Q: The target is the HTH-type transcriptional regulator SinR from Burkholderiales, possibly just one domain of it: MRGALPLQLVEVQFLAGERVAYDTGARENEVWQQIWVIDGTIEVTLGNVAWRLDTGDCLAMRLDQPIGFHNPTPATARYLVGLVTLPFVAARRTP

The starting binder is a nanobody: DVQLQASGGGSVQAGGSLRLSCVASQNLDDFTEMGWYRQVPGSQRERVALINEDFILFAGSVEGRFTISRDNAKNSIYLQMNNLKPEDSAVYYCRAEDDEAYWGQGTQVTVSS

Where do they meet?

A: Mostly along the target's strands. Numbering each chain sequentially, the binder's CDR2 residues Asp54, Ile56 and Phe58 form backbone hydrogen bonds with target Arg62, Ala60 and Cys58. Between them, binder Phe55 and Leu57 rest on a hydrophobic patch of Trp51, Leu53, Leu59 and Met61. Framework Arg47 makes a salt bridge to target Asp57. All structures and binding changes here come from computer predictions, not measurements.

Q: Is Phe55Ala likely to make the binder stickier?

A: Yes, likely stickier. Phe55 lies against target Trp51, Leu59 and Met61. Alanine gives up Leu59 but keeps the others, and binder Leu50 and Asn52 now reach Trp51. Removing the ring may let the loop settle closer. This becomes the best design so far.

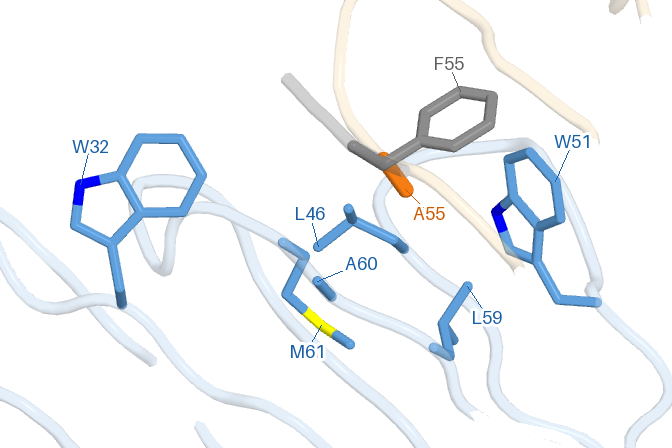
Phe55Ala near target Trp51, Leu59 and Met61, with the old side chain gray, the new one orange and target residues blue. Dashes in these pictures mark polar contacts in a single prediction; some don't hold up in repeat predictions, and the text doesn't count them.

Q: What is the verdict on adding Asn52Phe: help, hindrance or neither?

A: A large predicted hindrance. Binder Asn52 sits against target Trp51, and with phenylalanine there the binder cannot be placed reliably. An aromatic ring might seem a natural partner for tryptophan, but there may be no room for it. Asn52 stays.

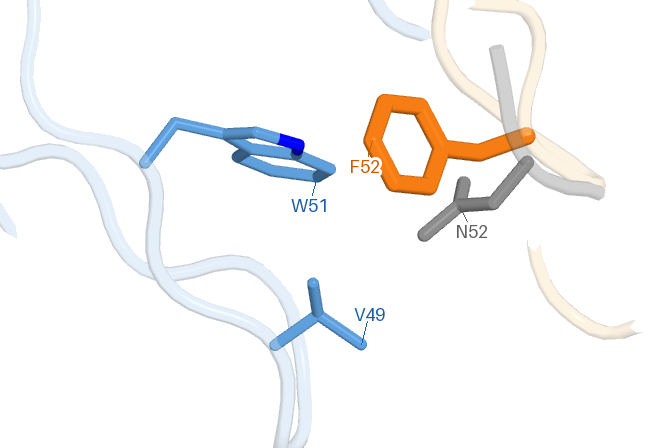
Asn52Phe beside target Val49 and Trp51.

Q: Is Leu57Phe predicted to improve on the best design so far?

A: Yes, an improvement. Binder Leu57 touches target Trp51, Leu53 and Leu59, whereas phenylalanine touches Trp51, Leu53 and Asp57. Its broad, flat ring plausibly covers this part of the patch better. Phe57 is carried forward with Ala55.

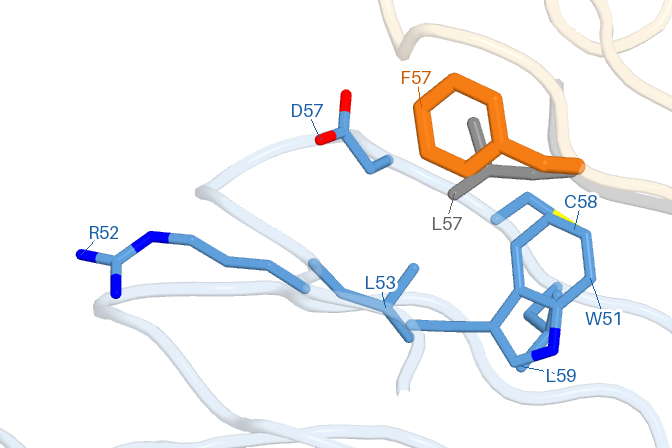
Leu57Phe among target Trp51, Leu53, Asp57 and Leu59.

Q: Does Phe57His do anything to predicted binding?

A: Yes, it weakens it sharply. Phe57's packing against target Trp51, Leu53 and Asp57 gives way to an uncertain binding position. Histidine is still aromatic, but it is smaller and more polar, which probably suits this greasy surface poorly.

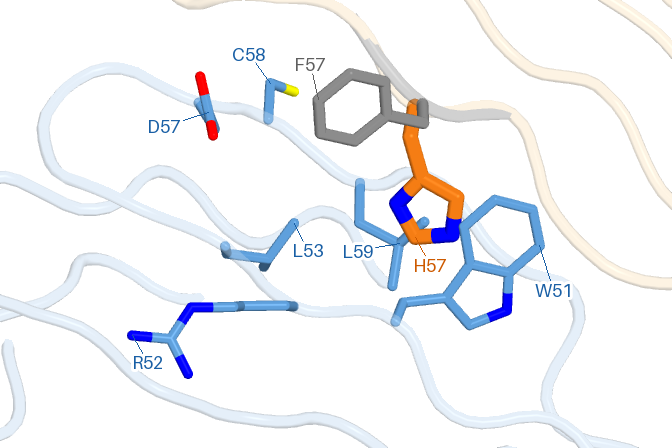
Phe57His laid onto the earlier design's pose, near target Trp51, Leu53 and Asp57.

Q: Suppose Ile56Asn+Phe57Asp is swapped in. Would that be an upgrade?

A: No, a steep predicted downgrade, with no dependable arrangement of the complex. In the best design so far, Ile56 pairs its backbone with target Ala60 and Phe57 covers the patch. Aspartate would put a negative charge beside hydrophobic residues and the target's own Asp57. That is a plausible cause, though Ile56Asn may contribute too.

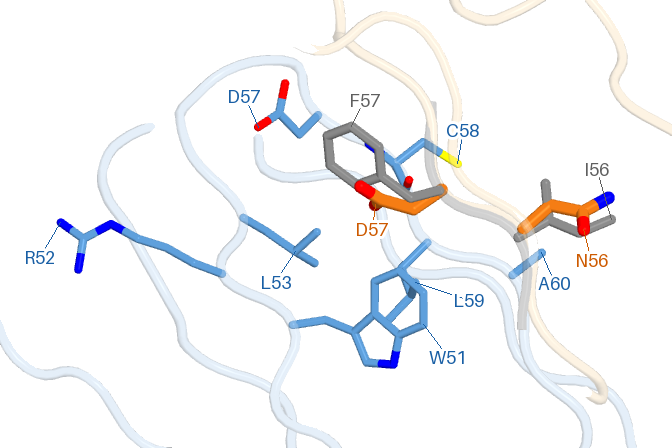
Ile56Asn+Phe57Asp laid onto the earlier design's pose, near target Trp51, Leu53, Asp57 and Ala60.

Q: Is Phe57Arg+Phe58Gln likely to make the binder stickier?

A: No, likely far less sticky. Binder Phe57 supplies hydrophobic packing and Phe58 a backbone bond to target Cys58, and with both replaced the model cannot say where the binder sits. Arginine could in principle pair with target Asp57, but nothing here supports that. The effects of the two replacements cannot be separated.

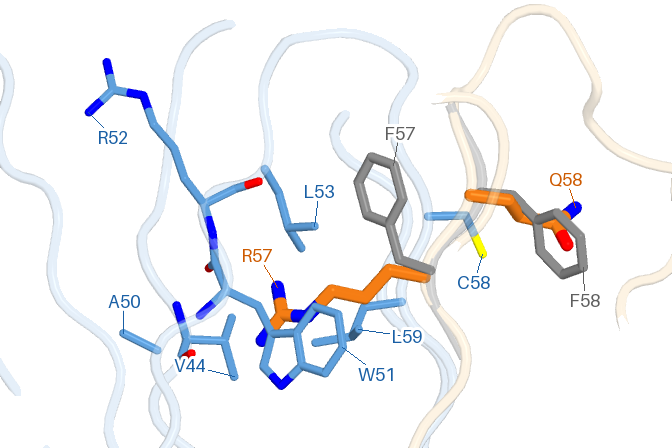
Phe57Arg+Phe58Gln laid onto the earlier design's pose, near target Trp51, Leu53 and Cys58.

Q: How should I judge Phe57His+Ala59Leu?

A: As a serious predicted hindrance. Binder Ala59 only grazes target Gly56 and Asp57, and enlarging it alongside the loss of Phe57 yields no trustworthy complex. Histidine alone already does comparable damage, so this shows only that leucine does not rescue it.

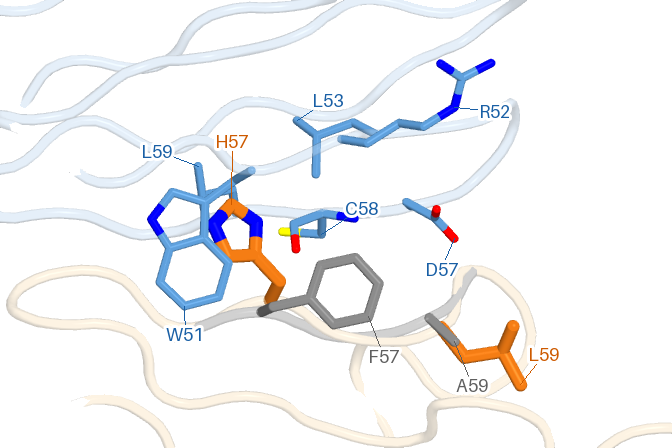
Phe57His+Ala59Leu laid onto the earlier design's pose, near target Trp51, Leu53 and Asp57.

Q: Is Ala55Phe+Phe57Asn expected to beat the best design so far?

A: No, it is a long step backward. Binder Ala55 and Phe57 both rest on target Trp51, and moving the ring from position 57 to 55 leaves the docking unresolved. The design undoes an earlier gain and puts a small polar group over the patch, so both replacements could be costly.

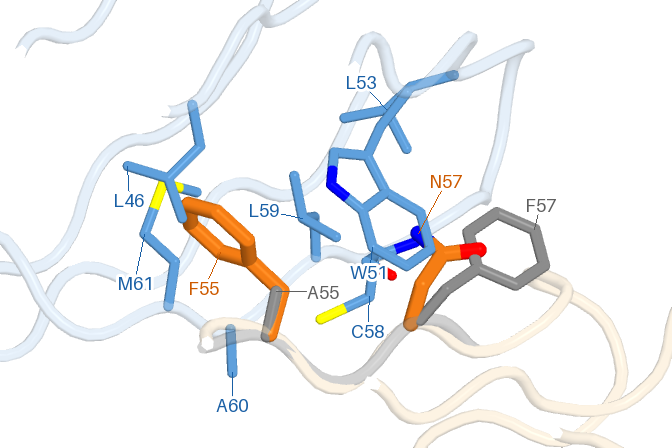
Ala55Phe+Phe57Asn laid onto the earlier design's pose, near target Trp51, Leu53, Leu59 and Met61.

Q: Does Ala55Ile alone change binding at all?

A: Yes, it is predicted to weaken it greatly. Isoleucine keeps alanine's contacts with target Trp51 and Met61 and adds Leu59. However, binder Asn52 and Phe57 both lose Trp51, with Phe57 picking up Leu59. The branched side chain seems to push its neighbors off the tryptophan.

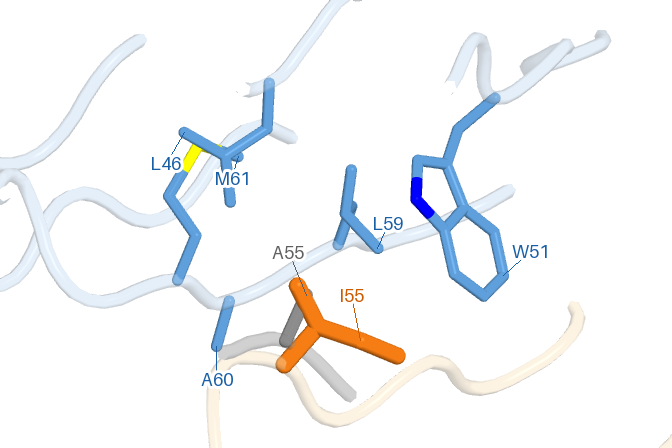
Ala55Ile among target Trp51, Leu59 and Met61.

Q: Would swapping in Ala59Trp be an upgrade?

A: No, a major downgrade in the prediction. Binder Ala59 just brushes target Gly56 and Asp57, and with tryptophan no convincing placement emerges. A light contact need not mean spare room, and so large a ring may obstruct the pairing of the nearby backbones.

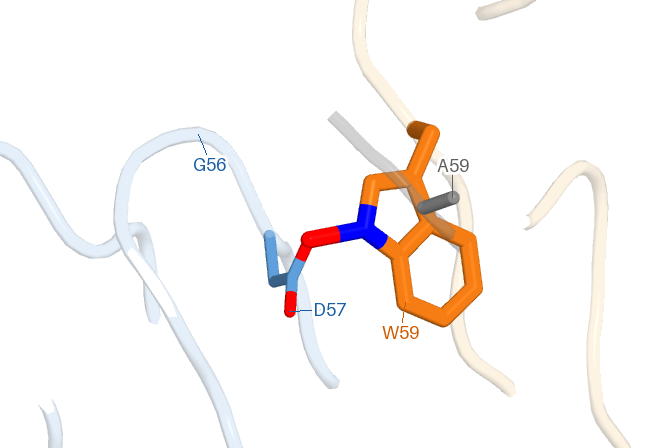
Ala59Trp beside target Gly56 and Asp57.

Q: Is the binder likely to be stickier with Ala55Gln?

A: No, likely much less sticky. Glutamine keeps target Trp51 and Met61, reaches Leu46 and Val49, and hydrogen bonds to Trp51. Binder Glu63 also gains packing and a hydrogen bond with target Trp36, while binder Asp54 loses a hydrogen bond it has been making to Gln65. The added contacts do not explain the drop, but the longer side chain may shift the binder into a poorer fit.

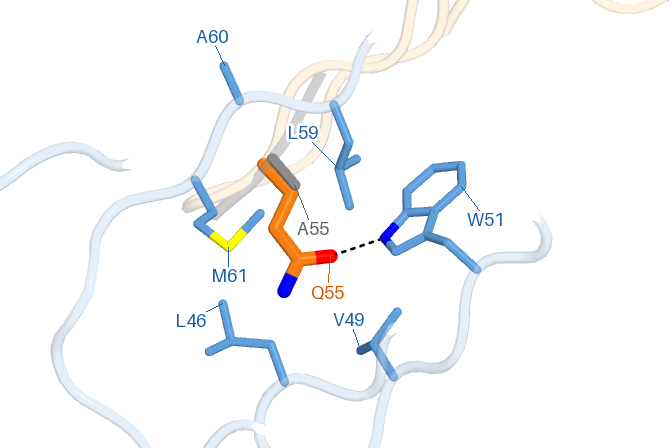
Ala55Gln near target Leu46, Val49, Trp51 and Met61.

Q: What is the verdict on Glu33Val+Asp54Ser?

A: A predicted help. In CDR1, Glu33 hardly reaches target Trp51, whereas valine packs against it. Binder Ser54 keeps the backbone bond to Arg62 and the hydrogen bond to Gln65, without aspartate's negative charge next to target Asp64. Better packing, less repulsion or both could be responsible. The pair joins Ala55 and Phe57 in the best design so far.

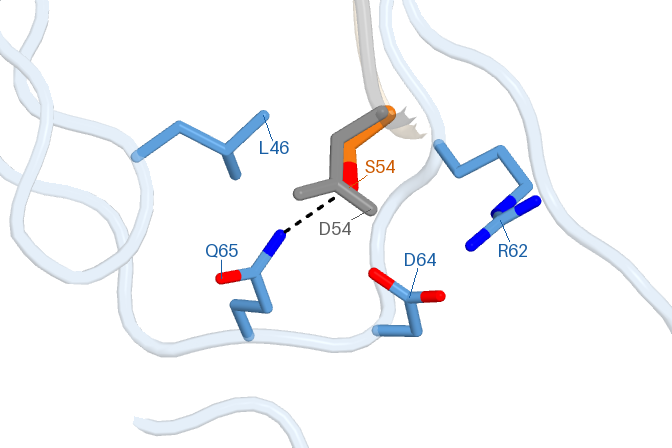
The Asp54Ser replacement near target Arg62, Asp64 and Gln65.

Q: Is Phe58Val predicted to be an improvement on that?

A: No, roughly equal. Valine makes the same backbone bond to target Cys58 as phenylalanine, although binder Glu63 slips away from that cysteine. Neighboring side chains in a strand point opposite ways, so position 58 probably faces away from the patch that Phe57 covers. Phe58 is kept.

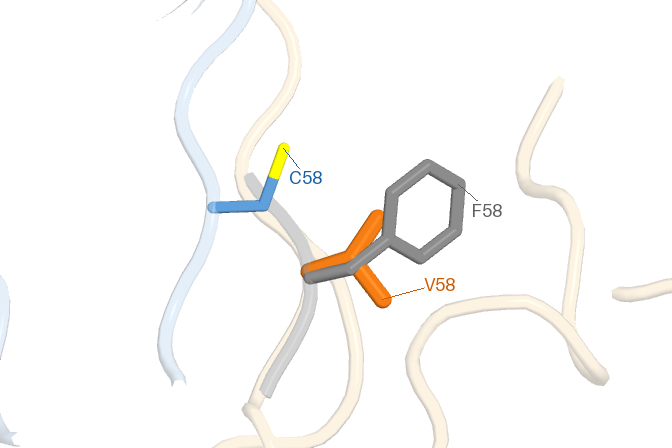
Phe58Val beside target Cys58.

Q: Does Ile51Asn have any effect on binding?

A: Not really, it is predicted to be neutral. Binder position 51 only skims target Trp51 with either side chain, so there seems to be little for the polar replacement to disturb at the interface. Ile51 remains.

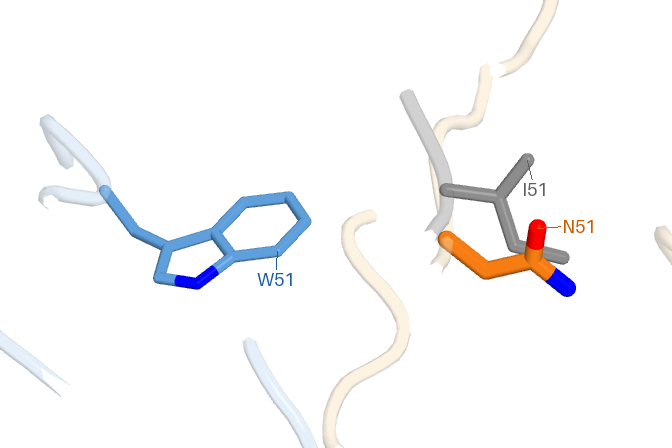
Ile51Asn near target Trp51.

Q: Suppose Phe58Leu goes in. Is that an upgrade?

A: No, the prediction is more of a wash. The backbone bond to target Cys58 persists, as it does with valine. This again suggests that the main chain does the work here, and the best design so far is unchanged.

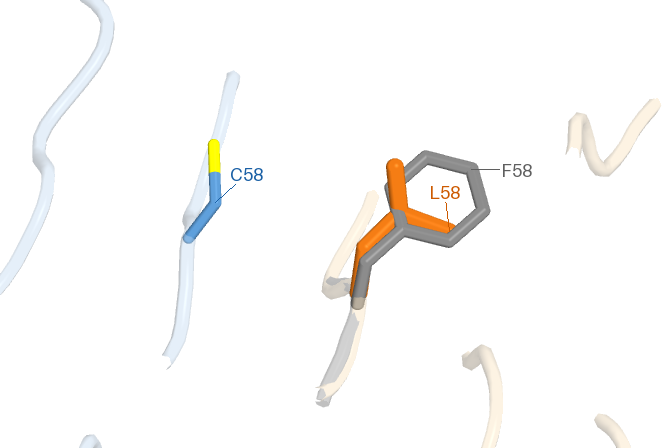
Phe58Leu beside target Cys58.

Q: Is Ala55Leu likely to make the binder stickier?

A: No, likely a great deal less sticky. Leucine keeps target Trp51 but trades Met61 for Leu46 and Leu59. Binder Asn52 comes off Trp51, Ser54 loses its bond to Gln65, and Arg47 loses a salt bridge it has been making to target Asp54. As with isoleucine and glutamine, extra bulk appears to unseat the surrounding contacts.

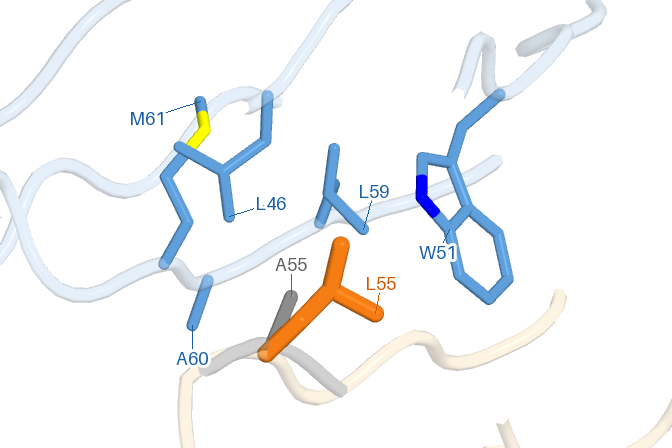
Ala55Leu among target Leu46, Trp51, Leu59 and Met61.

Q: Is Leu50Gln a help, a hindrance or neither?

A: Neither, by the prediction. Glutamine lies against target Trp51 much as binder Leu50 does. Arg47's salt bridge to target Asp54 disappears at no evident cost, which suggests that this link is dispensable. Leu50 stays.

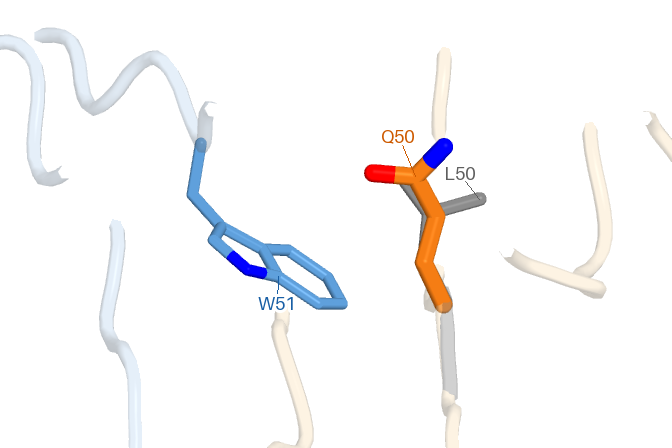
Leu50Gln beside target Trp51.

Q: Which design comes out best overall?

A: The one with Glu33Val+Asp54Ser+Phe55Ala+Leu57Phe, which has a confidently modelled interface and is predicted to bind far better than the start: DVQLQASGGGSVQAGGSLRLSCVASQNLDDFTVMGWYRQVPGSQRERVALINESAIFFAGSVEGRFTISRDNAKNSIYLQMNNLKPEDSAVYYCRAEDDEAYWGQGTQVTVSS

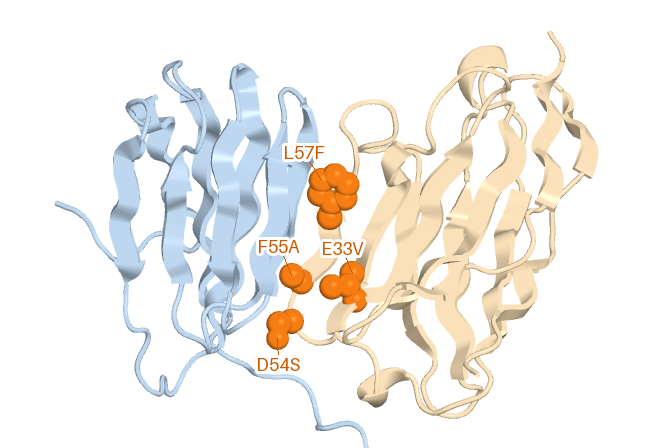
The final complex, with the target pale blue, the binder pale orange and the side chains that differ from the start as orange spheres.

Q: What does this target want from a binder?

A: The predictions favor a CDR2 that lies closely along the target's strand, with the backbones of binder positions 54, 56 and 58 bonded to Arg62, Ala60 and Cys58, and framework Arg47 paired with target Asp57. Target Trp51 is the center of the side-chain packing, surrounded by binder Val33, Leu50, Asn52, Ala55 and Phe57.

Binder position 55 does best small, with alanine ahead of every larger residue tried. Position 57 does best with a hydrophobic ring, with phenylalanine ahead of leucine. Valine at 33 and uncharged serine at 54 are favored as a pair. There is more freedom at 58, which accepts valine or leucine, and at 50 and 51, which tolerate glutamine and asparagine respectively.

The predictions argue against polar or charged residues at 57, added bulk at 55, and large rings at 52 or 59. A side chain that gains contacts of its own can still lower predicted binding, apparently by disturbing the fit of its neighbors.